Reshaping a nanobody against a Teredinibacter turnerae carrier domain

The target is a carrier domain-containing protein from Teredinibacter turnerae, and the sequence used may represent just one domain of it. The binder, a nanobody, initially meets a largely helical surface and the nearby N-terminus.

Target sequence: MDRQLVLNALVKAIKDVSPYAREEMEGWDEHRLENAYLVDLGVSSIDYCQIANIVMEQLDVHCSIDVFVQANNIRDIVTLFCSLNFPHSHKMSETKSQINF

Starting nanobody: QVKLQQSGGGLVQPGGSLRLSCAASESVPNVEARGWYRQAPGNQRELVATILSSGRAIYADSVKGRFTISRDNAKNTVYLQMNNLEPGDTAVYYCNLLILKTSSYSETYWGQGTQVTVSS

Here is the predicted structure of the unmutated complex.
Amino acid sequence: MDRQLVLNALVKAIKDVSPYAREEMEGWDEHRLENAYLVDLGVSSIDYCQIANIVMEQLDVHCSIDVFVQANNIRDIVTLFCSLNFPHSHKMSETKSQINF
Amino acid sequence: QVKLQQSGGGLVQPGGSLRLSCAASESVPNVEARGWYRQAPGNQRELVATILSSGRAIYADSVKGRFTISRDNAKNTVYLQMNNLEPGDTAVYYCNLLILKTSSYSETYWGQGTQVTVSS
């Protein structure tokens, strides 16, 4: 899993959904960014769900919103998505379930 | 090369309990997360619970309050305590280990899977 790919997708989604967060994050280094909490960037509950949907669609990763909202800083969110494994599907024999990452 | 060995599982009646274990073959540095996923026939694999390097435990809504994830770093093992089991919990359960290999690359390891069947 390319951790930087996940981080970039998440940051872009935050900036696209929240103009306030976009302004606040200007010029931030990676350490400050990863330790940031979305609530401290002014991201509402509705925005949080929208961000989750954008990132999940872009990365082709599927988990419930209930799971996503439990991670509330950028580092934990990135770690969560990396743990979900991105599918380009691992196919098994016809007698086994398709694994979707 | 780390390998994950799962144990536990089996057949249990509704309302029963099981404890799943997943041991890594060796200690590994830079663990980002350890988790449990499940897959029922005809469905996609779904997250059940994961414990992040921060110590934050995250649960699927369907198991919250009934399942508990825990880890024993000295034994390189992650556990899933499953209480008040329901027929809907029937699935193959897979453990997962996420390791940060470089500053920008994470690697994922999977256990072999164990069947949990909840039936009268």

Residues are numbered sequentially along each chain, without an antibody numbering scheme. Every structure and every effect described here comes from computation rather than measurement. Each design adds mutations to the running best, at first the starting nanobody, and is compared with it.

Y105D in the binder is expected to leave affinity for the target about the same. This CDR3 position only grazes target M1, D2 and R3, whether it holds tyrosine or aspartate, so there is probably little to lose. The mutation is not kept.

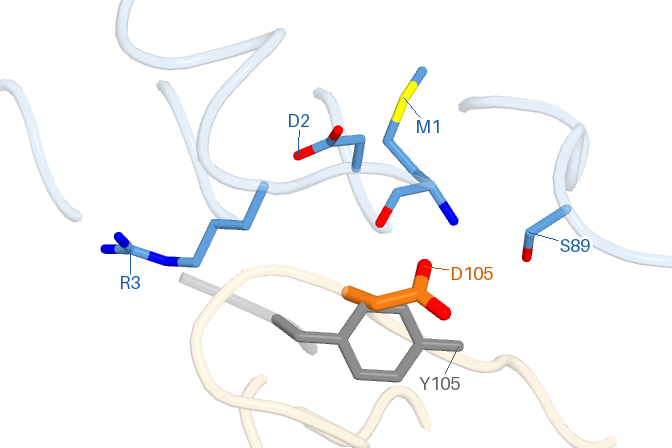
Y105D beside target M1, D2 and R3, with the old side chain gray, the new one orange and target residues blue. In every panel, a dashed line is a polar contact in that particular model; the text counts only contacts that most of the models share.

According to the prediction, T108L makes the binder better at holding the target. In CDR3, threonine skims target C82 and N85, whereas leucine rests against S83 and N85. Its longer nonpolar side chain plausibly fills the gap, outweighing a lost hydrogen bond from binder S54 to target D76. This design becomes the running best.

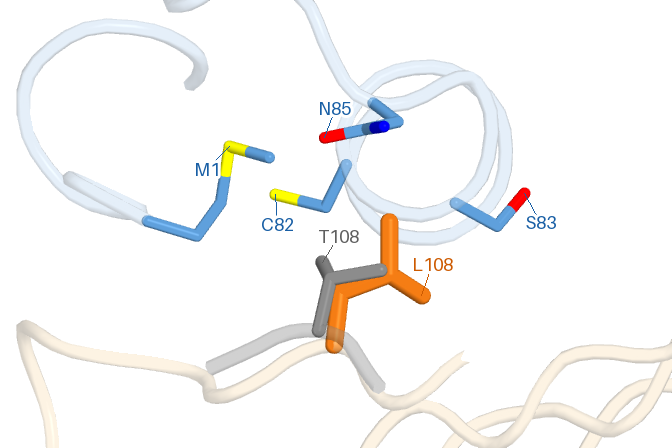
T108L with target C82, S83 and N85.

Carrying I58T, the binder is greatly impaired in predicted binding. The CDR2 isoleucine lies against target V67, Q70 and A71; threonine retains only Q70, and the binder shifts position. A smaller, more polar side chain apparently cannot cover this partly hydrophobic patch. The mutation is dropped.

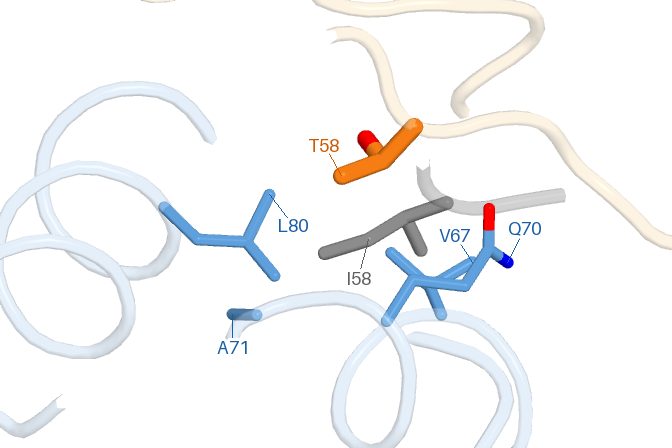
I58T with target V67, Q70 and A71.

I58K is expected to lower affinity sharply and is discarded. The binder can no longer be placed reliably, so its new contacts are unknown. A charge is probably unwelcome where isoleucine covered target V67 and A71.

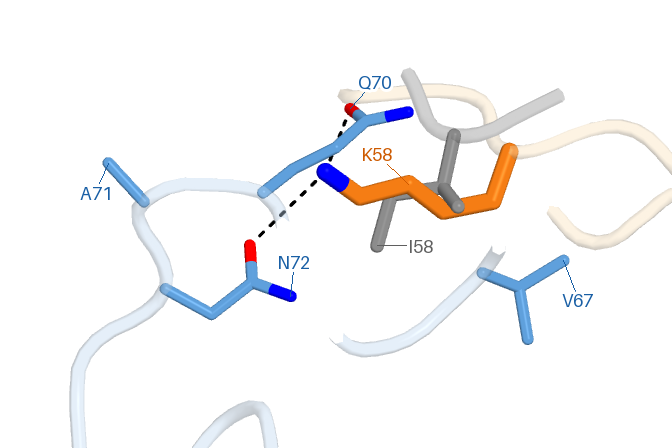
I58K with target V67, Q70 and A71.

The prediction has L52F+R56K holding the target better. In CDR2, phenylalanine extends leucine's contact with target D76 to T79. Arginine, which in the running best merely brushes target Q70 and N72, gives way to a lysine that hydrogen-bonds to N72 and forms a salt bridge with D76. Either could help, although binder I58 loses touch with target V67 and A71. Both mutations are carried forward.

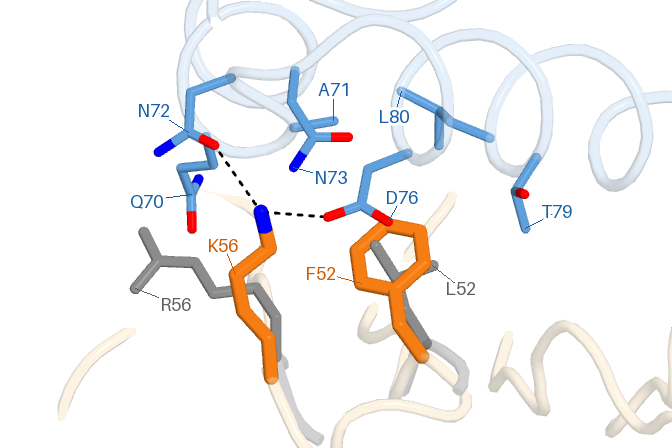
L52F+R56K with target N72, D76 and T79.

With L98N+Y105M+Y109L, all in CDR3, the binder is improved in modelled binding. N98 replaces leucine's nonpolar contacts at target T79 and C82 with hydrogen bonds to the T79 backbone and S83. M105 reaches target D2 as well as M1. L109 lies along S97, Q98 and I99 in the target's C-terminal tail, where tyrosine had no lasting contact. The binder also repositions, with its Q1 hydrogen-bonding to target Q98 and its V2 pairing backbones with I99 and touching F101. Engaging the tail may explain the gain, but no single mutation can be credited. This is the new running best.

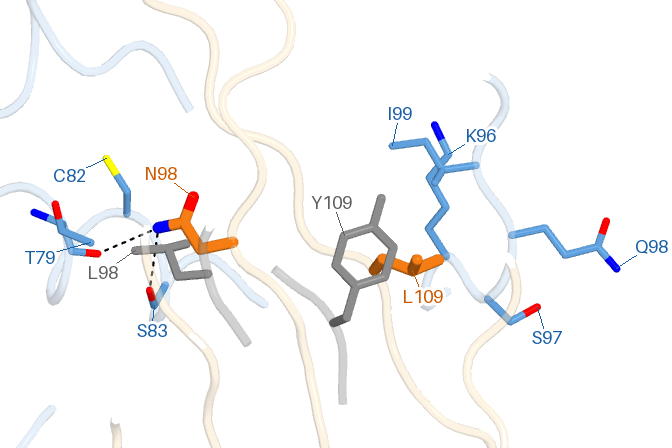
L98N and Y109L with target T79, S83, S97, Q98 and I99.

I58S+S106N is expected to lower affinity greatly. Binder I58 now sits against target Q70 and L80; serine gives up L80 while hydrogen-bonding to the V67 backbone. In CDR3, N106 stays against target C82 but loses serine's backbone bond to M1. Either loss could matter, though the first echoes I58T. Neither mutation is kept.

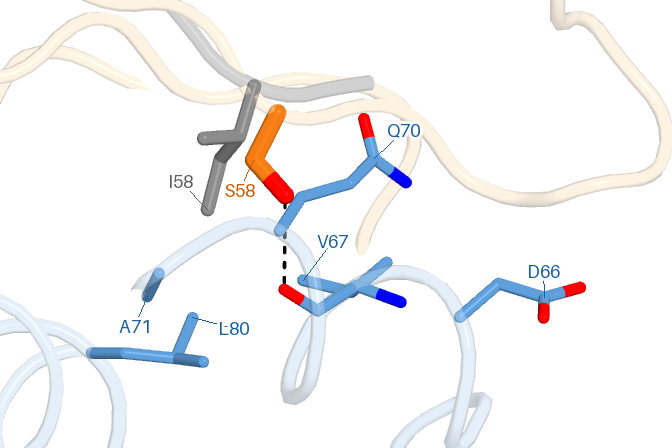
I58S with target V67, Q70 and L80.

By the prediction, F52L+K56V+I58V makes the binder worse at holding the target. L52 trades target T79 for L80, and V58 trades L80 for V67. V56, short and nonpolar, forfeits lysine's hydrogen bonds to target A71 and N72 and its salt bridge with D76. That is the most visible loss, but its share is uncertain. The running best stands.

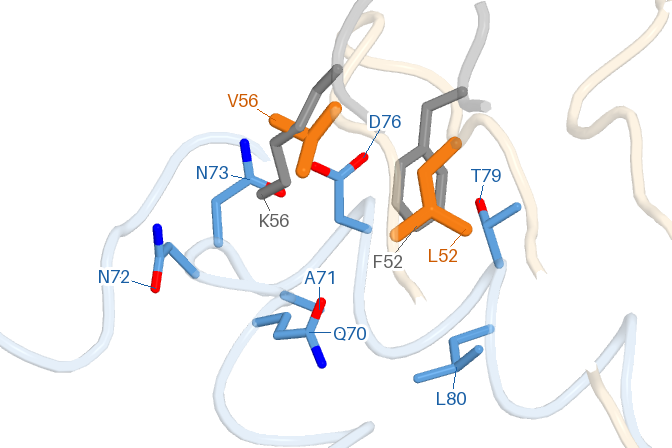
F52L and K56V with target A71, N72, D76, T79 and L80.

Carrying I58V+N98G+L108I, the binder is severely impaired in computed binding. V58 loses target L80, and glycine has no side chain to reproduce the hydrogen bonds from binder N98 to target T79 and S83. I108 still meets target S83, but the binder's N-terminus loses contacts with the tail. The damage may have several sources, and all three mutations are dropped.

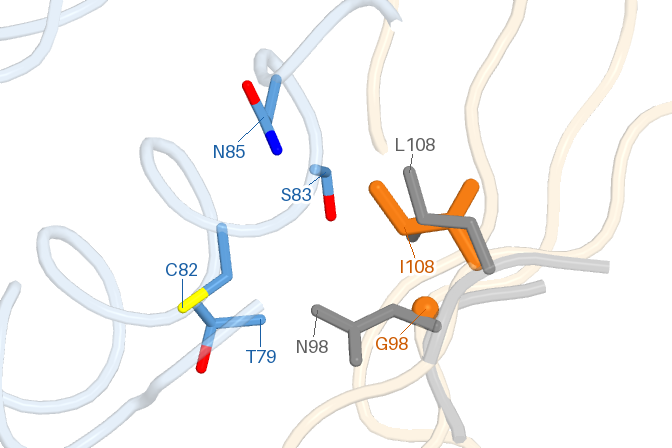
N98G and L108I with target T79, C82 and S83.

F52S+I58V is expected to reduce affinity steeply and is set aside. Serine makes no sustained contact where phenylalanine covered target D76 and T79, and V58 again exchanges L80 for V67. Binder K56 also loses its salt bridge with target D76, suggesting that the ring helps position this part of CDR2.

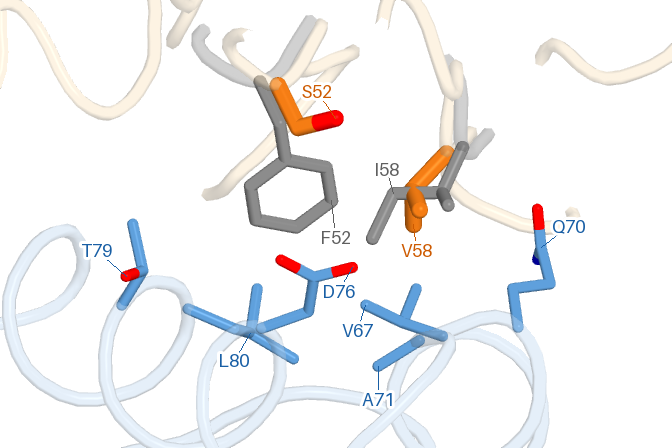
F52S+I58V with target V67, D76, T79 and L80.

According to the prediction, F52Q+S106N leaves the binder far worse at holding the target. Glutamine touches target D76 and hydrogen-bonds to its backbone but misses T79, and the binder's K56 salt bridge disappears. N106 this time preserves serine's contacts with target M1 and C82. Suspicion therefore falls on losing the ring, though that change is not isolated. Both mutations are discarded.

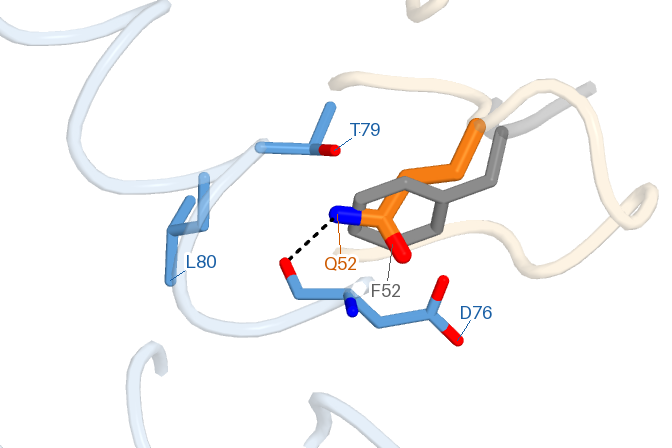
F52Q with target D76, T79 and L80.

With the reversion L108T, the binder is impaired in predicted binding. Threonine hydrogen-bonds to the backbone of target C82 but gives up leucine's contact with S83, while binder V2 and K3 lose their tail contacts. Agreeing with the earlier T108L result, this suggests that nonpolar bulk is worth more here than a hydrogen bond. Leucine stays.

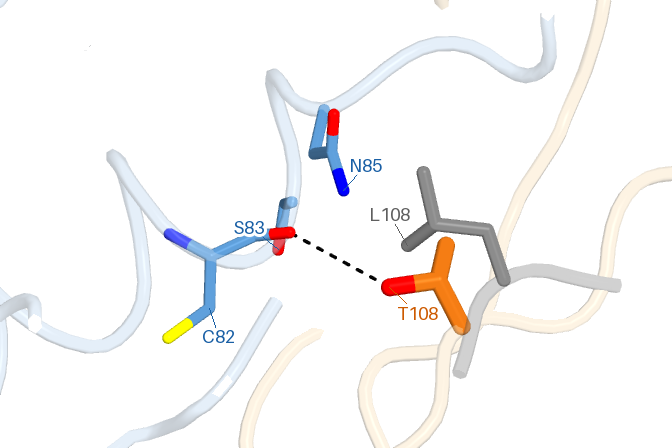
L108T with target C82, S83 and N85.

P29A+F52W+I58V is expected to lower affinity substantially. In CDR1, alanine loses proline's contact with target F101, and the binder's N-terminus loses tail contacts too. V58 lacks target L80. Tryptophan keeps target D76 and T79, adding A71 and a hydrogen bond to the D76 backbone, so it may not be the cause. None is retained.

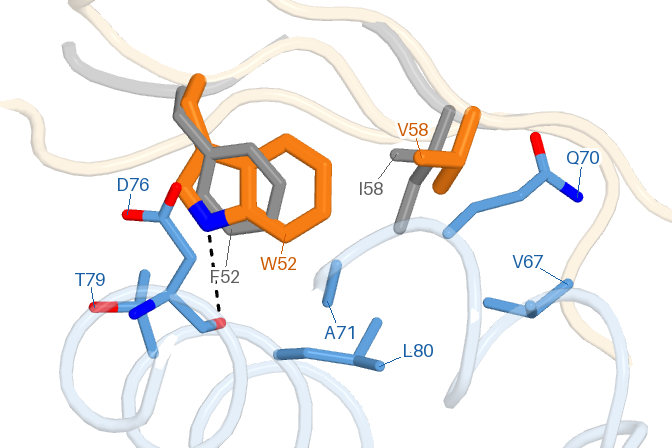
F52W and I58V with target A71, D76, T79 and L80.

The prediction makes P29W+I58N+S106W much worse at holding the target. The original binder residues meet target F101, Q70 with L80, and M1 with C82, respectively, but the mutant has no dependable modelled placement. Crowding by the tryptophans or polarity at binder position 58 could be responsible. The design is abandoned.

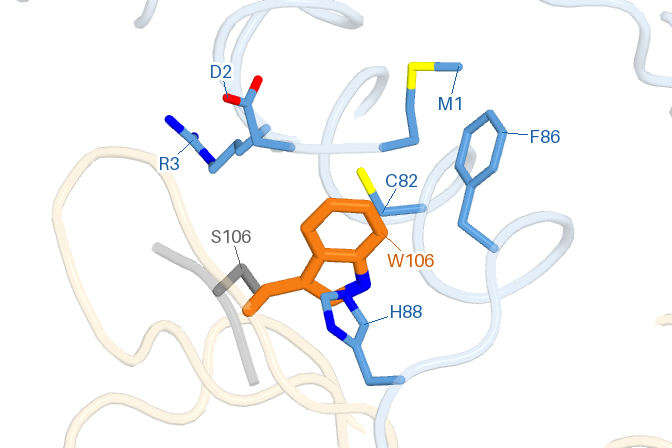
S106W with target M1, D2, R3 and C82.

Carrying S104D in CDR3, the binder is essentially unchanged in modelled binding. Aspartate loses serine's hydrogen bond to target D2, and a few tail contacts lapse, but the backbone pairing with target R3 survives. The main chain may matter most here. The mutation is not adopted.

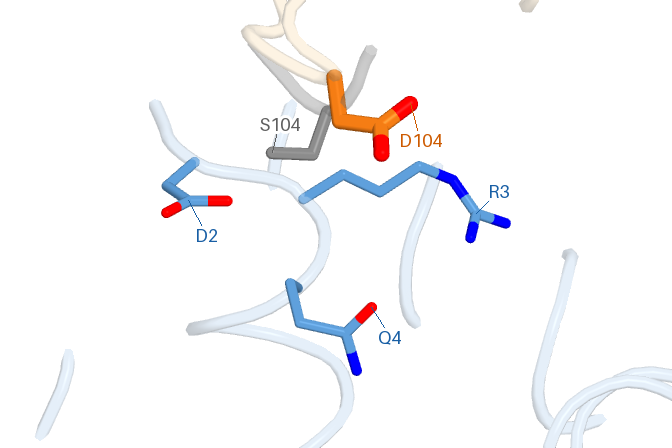
S104D with target D2, R3 and Q4.

V28A+Y59E+L108V is expected to lower affinity. In CDR1, A28 loses valine's contact with target F101, while in CDR2, E59 preserves tyrosine's backbone hydrogen bond to target Q70. V108 scarcely reaches target S83, and the binder's N-terminus again loses tail contacts. The two shortened side chains are the likelier causes. All three mutations are dropped.

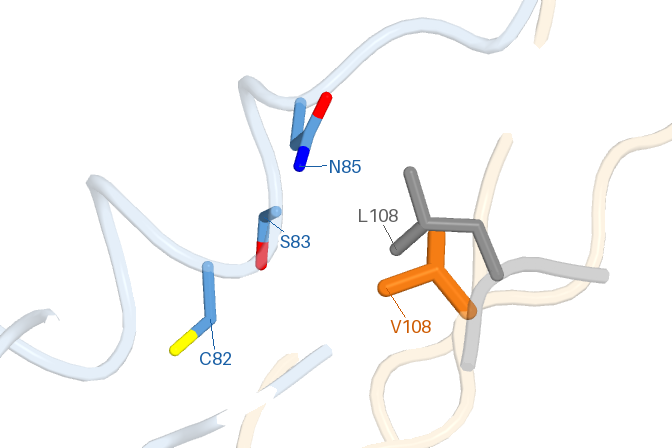
L108V with target C82, S83 and N85.

According to the prediction, K56R makes the binder no better or worse at holding the target. Arginine maintains lysine's bonds to target A71, N72 and D76 and adds one to the Q70 backbone. This equivalence hints that phenylalanine supplied the earlier gain from L52F+R56K. Lysine stays.

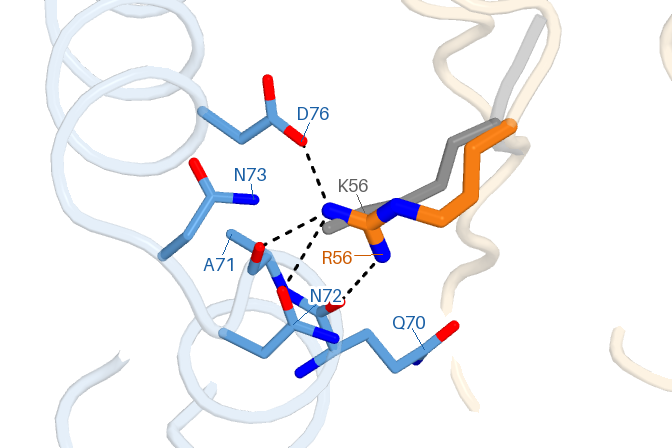
K56R with target Q70, A71, N72 and D76.

With K56H, the binder is about unchanged in predicted binding. Histidine lacks the salt bridge to target D76 and the bond to A71, but hydrogen-bonds to N72 and the Q70 backbone. Polar contacts here thus seem sufficient without the ion pair. The running best is retained.

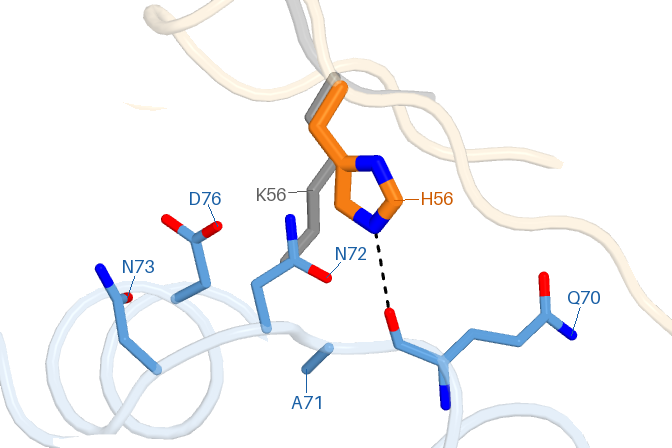
K56H with target Q70, N72 and D76.

The best design overall carries L52F+R56K+L98N+Y105M+L108, the last introduced as T108L, together with Y109L. It has a confidently modelled interface and is predicted to bind far better than the starting nanobody.

Final nanobody: QVKLQQSGGGLVQPGGSLRLSCAASESVPNVEARGWYRQAPGNQRELVATIFSSGKAIYADSVKGRFTISRDNAKNTVYLQMNNLEPGDTAVYYCNLNILKTSSMSELLWGQGTQVTVSS

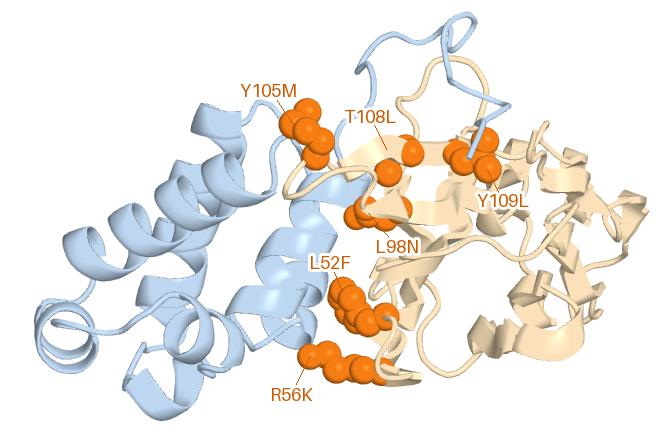
The final complex, with the target pale blue, the binder pale orange and side chains that differ from the start as orange spheres.

For this target, the predictions favor nonpolar cover of the helical surface: isoleucine at binder position 58 against target Q70 and L80, phenylalanine at 52 over D76 and T79, and leucine at 108 against S83. Binder position 56 suits a hydrogen-bonding side chain near target N72, with lysine, arginine and histidine all serving. With less certainty, since they were changed only in groups, the predictions favor binder N98 bonding to target T79 and S83, and binder L109, V28 and P29 holding the target's tail. The backbone at binder positions 104 and 106 pairs with the target's N-terminus, and 104 and 105 each tolerated aspartate in the design tested. The changes to avoid are polar or charged residues at 58, threonine at 108 and, more tentatively, valine at 58, small or polar residues at 52, and combinations that loosen the hold on the tail.